Scientist: A histidine sits on a strand of our target, facing all three of the nanobody's binding loops. The target is a type II toxin-antitoxin system PemK/MazF family toxin from Halobacteria, possibly just one domain. Both chains are numbered sequentially, without antibody numbering.

Target: MKYDRGDIVSLDDPYGNDKTRSAVVISDGRRPKHEDGTIRYNVVMLTSQVDEFGEHDWTQTLDATGDTVSGDSLLSDSVVEPWGTYVVREKNLTGPHAQLTDNGMKKVARSLANLVLR

Starting nanobody: EVQLVESGGGLVQAGGSLRLSCAASGFTASNFPAYWYRQAPGKEREWVAAILRGGTTYYADSVKGRFTISRDNSKNTVYLQMNSLKPEDTAVYYCNVLIIENPDYQYLYWGQGTQVTVSS

Backbone model:
């Protein structure tokens, strides 16, 4: 499966817990031209813990339906975790199961910028 | 209890068609994302097609234009229409469904598989 920026995907929890979680693809699959046939994506994790993280300086909250394309949903409002950024092999991702709007992706970009540009 | 039951596999001559079904039960979600995978003897399982909650579809290059994934939400059933079948399509076909409670908790379910054999 070839993913695009803004795709919502599922992967095993990077922290080693026995659960499957959602993340946003933040790379377009473009890489410097070399080898090895393995496709990797940069992703940023989402969490439904809005009460814990929703008003934090580094986070942005995605509206479950307002920030996804028509007919899609995150099924709950979701906080972008800018500290939860990973490089993941294509085969370890399942999905996509939703797609963010351009405005949804701007929220993701803002969260990452807030982490980096303090 | 979540159950996925695939059906519609069988033996068909090259150029023929088959329609696979995946009937899902045991959960209340509608418009669930669903996927078809296949595994030929001695090979890794490969992704074939996807259908998202909103109805958008994706296909592997090897099946694009020949296969169509669809979903009937009133029957909680996912379909794979396979046209212009080739011997290379011979595999066990698996239905995969993603049930999402929230971004932190999701569940992947697999069917038992249905054999598709395409003879020359």

Colleague: That histidine is His97. Every structure and binding outcome here is computed, and none is measured. Each variant is compared with the reference, the best design so far.

Scientist: What does Y35T do in the binder's CDR1?

Colleague: It is predicted to be severely damaging. Tyr35 rests against target Thr94 and Gly95 and hydrogen-bonds to the Pro96 backbone. Threonine is probably too short to do either, and no reliable binding arrangement emerges.

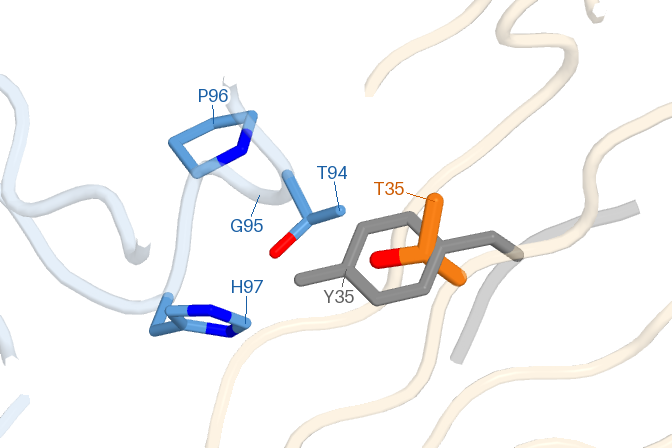
Y35T near target Thr94, Gly95 and Pro96, with the old side chain gray, the new one orange and target residues blue. In every panel, a dashed line is a polar contact in that particular model; a bond that most other predictions lack is treated as absent in the text.

Scientist: What about L52F in CDR2 with P103Y in CDR3?

Colleague: A large predicted loss. Leu52 lies against target Pro96 and His97, while Pro103 touches Leu46 and Thr47 and shares a backbone hydrogen bond with Ser22. The variant has no convincing placement. Either ring might crowd the interface, but their effects cannot be separated.

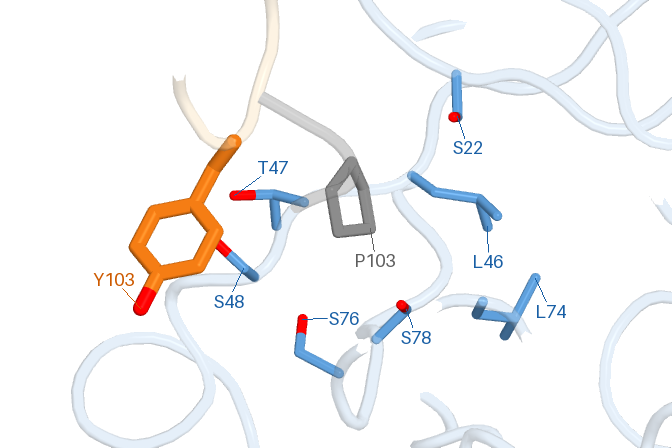
P103Y overlaid on the reference pose, near target Ser22, Leu46 and Thr47.

Scientist: And D104Y, in CDR3?

Colleague: This is expected to reduce affinity sharply. Asp104 forms a salt bridge with target Arg21 and hydrogen-bonds to Thr47 and Ser48, including the latter's backbone. A bulky, neutral tyrosine probably cannot replace that compact network, and the docking becomes uncertain.

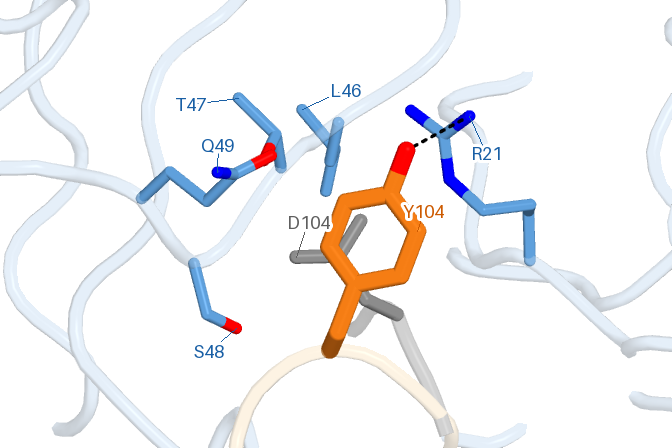
D104Y near target Arg21, Thr47 and Ser48.

Scientist: Suppose we combine R53S in CDR2 with L98E in CDR3?

Colleague: The pair is predicted to be highly damaging. Arg53 leans on target Leu75, and Leu98 on His97. Serine shortens one side chain and glutamate puts charge into a nonpolar contact, so either could explain why no dependable complex appears.

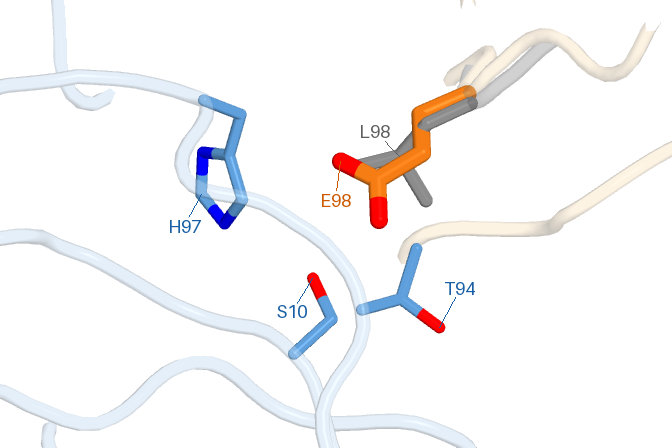
L98E overlaid on the reference pose, near target Ser10, Thr94 and His97.

Scientist: How does P103Y fare with Q106T, also in CDR3?

Colleague: The predicted loss is large. Gln106 hydrogen-bonds to target Ser10 and Ser22, pairs backbones with Thr20 and touches Arg21. Threonine may lack the reach, or Tyr103 may crowd Leu46 and Thr47. With the variant's position unresolved, neither can be singled out.

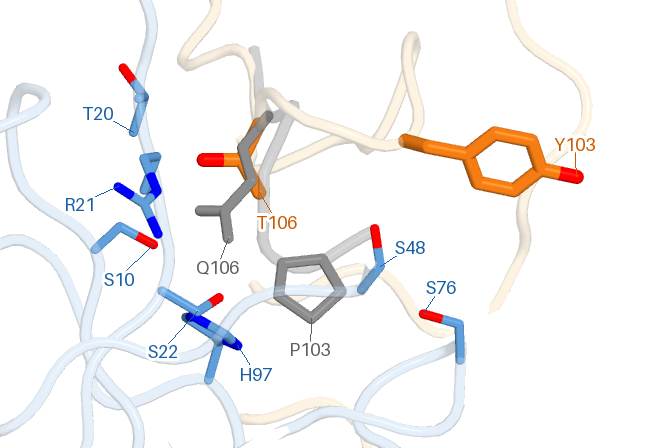
P103Y and Q106T overlaid on the reference pose, near target Ser10, Thr20, Ser22 and Ser48.

Scientist: What happens with N31D in CDR1 plus P103A?

Colleague: Together they are predicted to be advantageous, and this variant becomes the reference. Residue 31 has no consistent target contact before or after. Ala103 keeps proline's backbone bond to target Ser22 and its fit against Leu46 and Thr47. The contacts therefore leave the gain unexplained, and neither substitution can take sole credit.

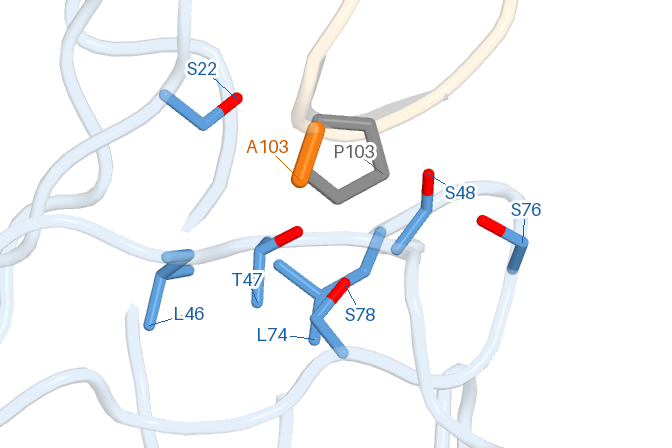
P103A near target Ser22, Leu46 and Thr47.

Scientist: What about L108F, further along CDR3?

Colleague: It is expected to reduce affinity. Leu108 touches target Thr94, and phenylalanine reaches Thr20 as well. The extra contact does not account for a loss, though the rigid ring may fit awkwardly.

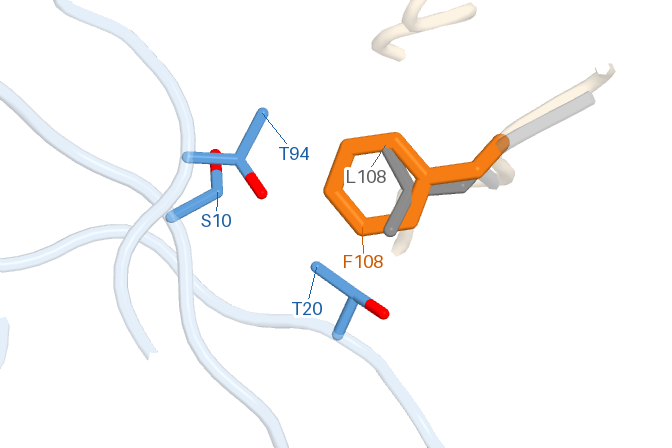
L108F near target Thr20 and Thr94.

Scientist: And G54Y in CDR2 together with A103L?

Colleague: That is a predicted loss. Tyr54 lies against target Gly71 and Asp72 but gives up glycine's backbone bond to Gly71. Leu103 keeps alanine's contacts and extends to Ser78. Binder Thr56 gains a hydrogen bond to Asp72, while Asn102 loses one to Ser48. Added bulk at either position may shift the loops.

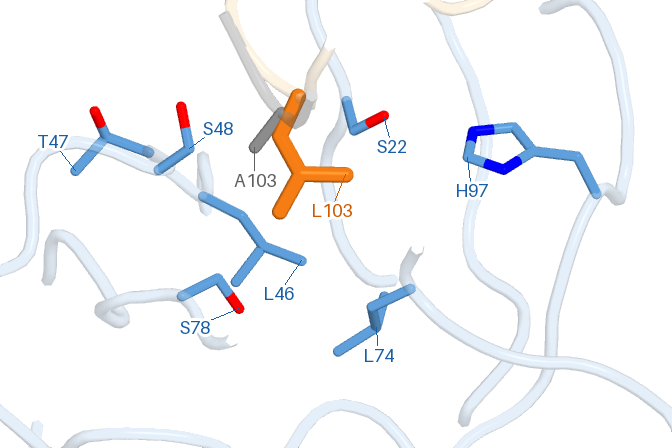
A103L near target Ser22, Leu46, Thr47 and Ser78.

Scientist: Back at position 108, what does L108I do?

Colleague: It is predicted to be tolerated, with no real change, so Leu108 stays. Isoleucine touches target Thr20 and Thr94, while binder Gly54 loses its bond to Gly71. Phenylalanine reaches the same two threonines, which suggests that side-chain size or shape matters more here than the added contact.

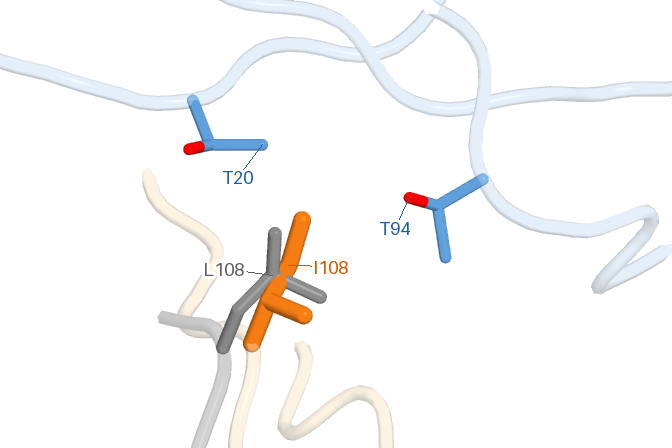
L108I near target Thr20 and Thr94.

Scientist: How about D104K?

Colleague: Affinity is expected to fall steeply. Lysine puts a positive charge where aspartate pairs with target Arg21, and it cannot accept hydrogen bonds from Thr47 or Ser48. No credible complex emerges. Taken with tyrosine, this suggests a need for a small acidic group.

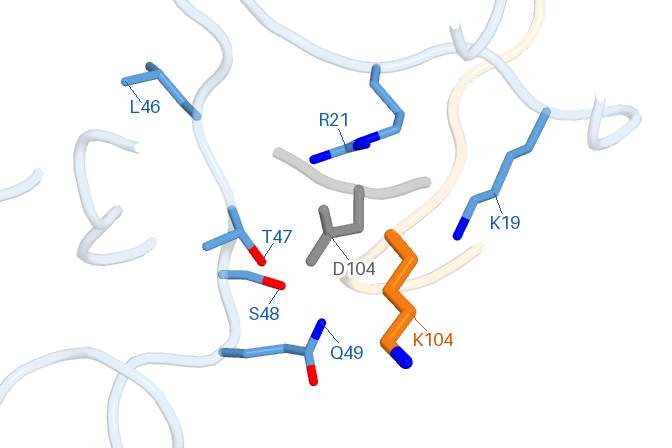
D104K overlaid on the reference pose, near target Arg21, Thr47 and Ser48.

Scientist: What does I100F do in CDR3?

Colleague: It is predicted to be damaging. Both side chains meet target Leu75 and His97, but with the ring, binder Asn102 leaves Ser48 and Ala103 loses its backbone bond to Ser22. CDR2 gains contacts with target Asp72 and Ser73, apparently too little to compensate for disturbing CDR3.

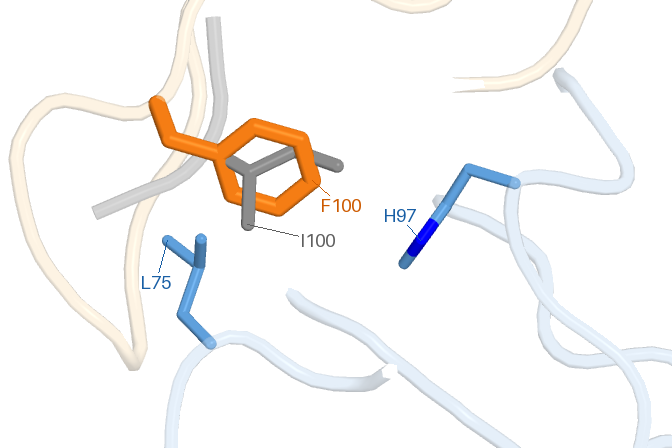
I100F near target Leu75 and His97.

Scientist: And L52A?

Colleague: A predicted loss. Leu52 sits against target His97, whereas alanine only grazes it and Asp72. Binder Tyr35 also loses its bond to the Pro96 backbone, so leucine may both fill space and help position the neighbouring loop.

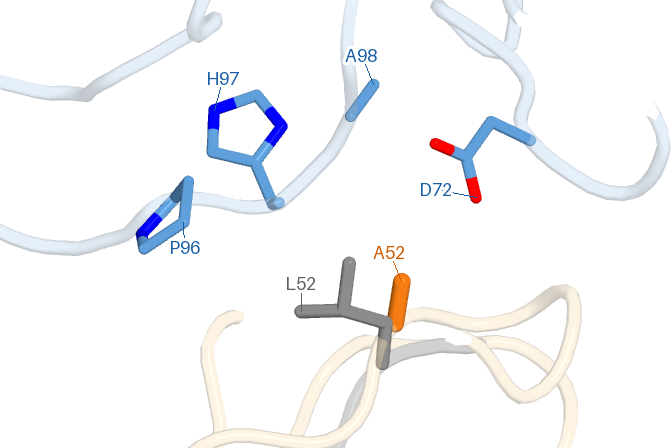
L52A near target Asp72, Pro96 and His97.

Scientist: What about Q106F?

Colleague: It is expected to reduce affinity greatly. Phenylalanine has no polar group to replace glutamine's bonds to target Ser10 and Ser22, and the nanobody finds no clear seat. Made alone, this substitution points to the importance of Gln106 itself.

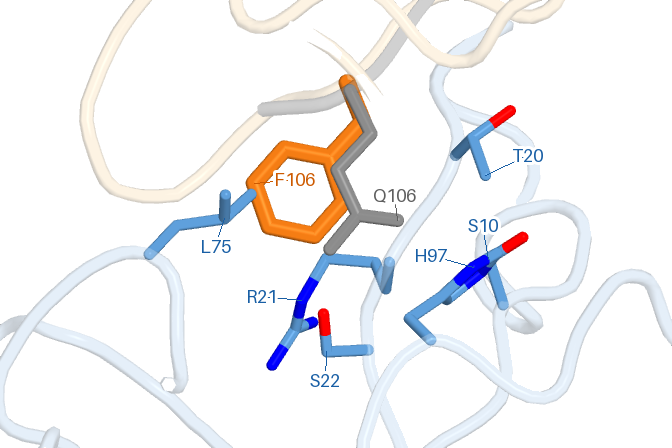
Q106F near target Ser10, Thr20, Arg21 and Ser22.

Scientist: How does T56R fare in CDR2?

Colleague: It is expected to enhance affinity, and it joins N31D and P103A in the reference. Thr56 only brushes target Asp72, while the longer, positive arginine forms a salt bridge with it. That pairing seems to outweigh the loss of binder Gly54's backbone bond to Gly71.

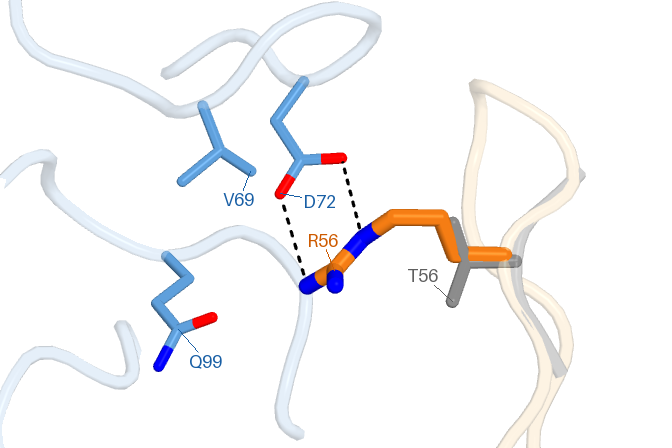
T56R near target Val69, Asp72 and Gln99.

Scientist: And Y105T, in CDR3?

Colleague: The prediction is essentially neutral, so Tyr105 is kept. Tyrosine lies against target Lys19, whereas threonine just skims Thr20. The Lys19 contact apparently contributes little.

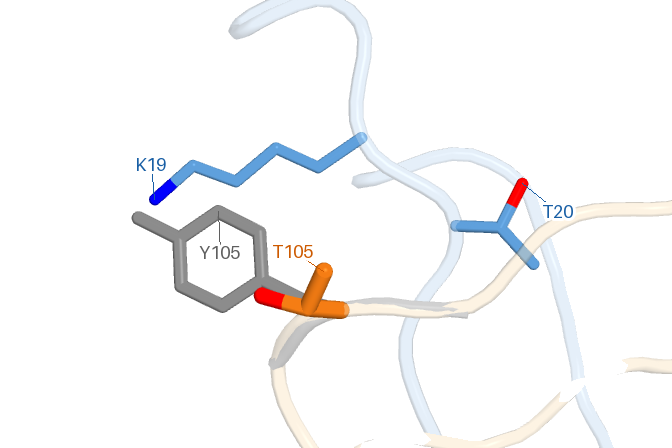
Y105T near target Lys19 and Thr20.

Scientist: What does A103T do?

Colleague: It brings a large predicted loss. Threonine keeps alanine's backbone bond to target Ser22 and its contacts with Leu46, Thr47 and Ser48. It even adds a hydrogen bond to Ser78, while binder Arg56 picks up Val69. These contacts do not explain the outcome, though branching so near the backbone might strain the loop.

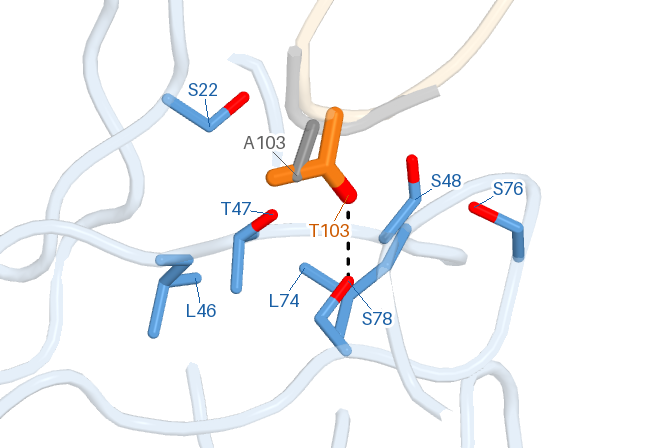
A103T near target Ser22, Leu46, Thr47, Ser48 and Ser78.

Scientist: Which design comes out best overall?

Colleague: The one carrying N31D, T56R and P103A. It has a confidently modelled interface and a large predicted gain over the start.

Its sequence: EVQLVESGGGLVQAGGSLRLSCAASGFTASDFPAYWYRQAPGKEREWVAAILRGGRTYYADSVKGRFTISRDNSKNTVYLQMNSLKPEDTAVYYCNVLIIENADYQYLYWGQGTQVTVSS

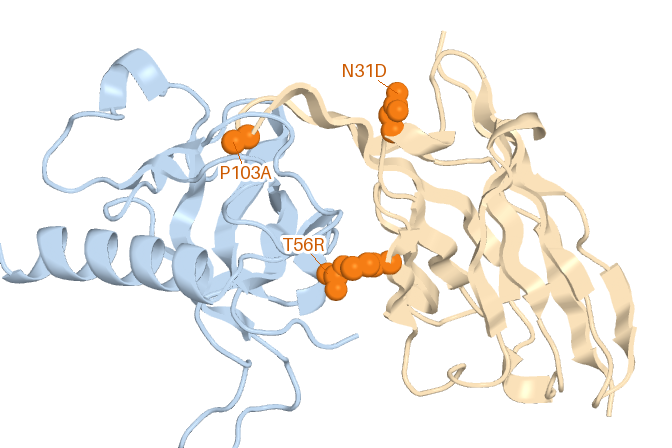
The final complex, with the target pale blue, the binder pale orange and the side chains that differ from the start as orange spheres.

Scientist: So what does this target want from a binder?

Colleague: The predictions favor a precise polar fit in CDR3, with Asp104 against target Arg21, Thr47 and Ser48, and Gln106 reaching Ser10 and Ser22. Around target His97 they favor aliphatic side chains, as in Leu52 and Ile100, and probably Leu98. Binder Tyr35 covers the target stretch from Thr94 to Pro96, and Arg56 supplies a positive partner for Asp72.

At binder position 103, the best design has a small alanine, alongside Asp31. Position 105 tolerates threonine, and 108 takes leucine or isoleucine. The predictions argue against shrinking 35 or 52, removing the acid at 104 or the amide at 106, and placing threonine at 103 or phenylalanine at 100 or 108, even where a new contact appears.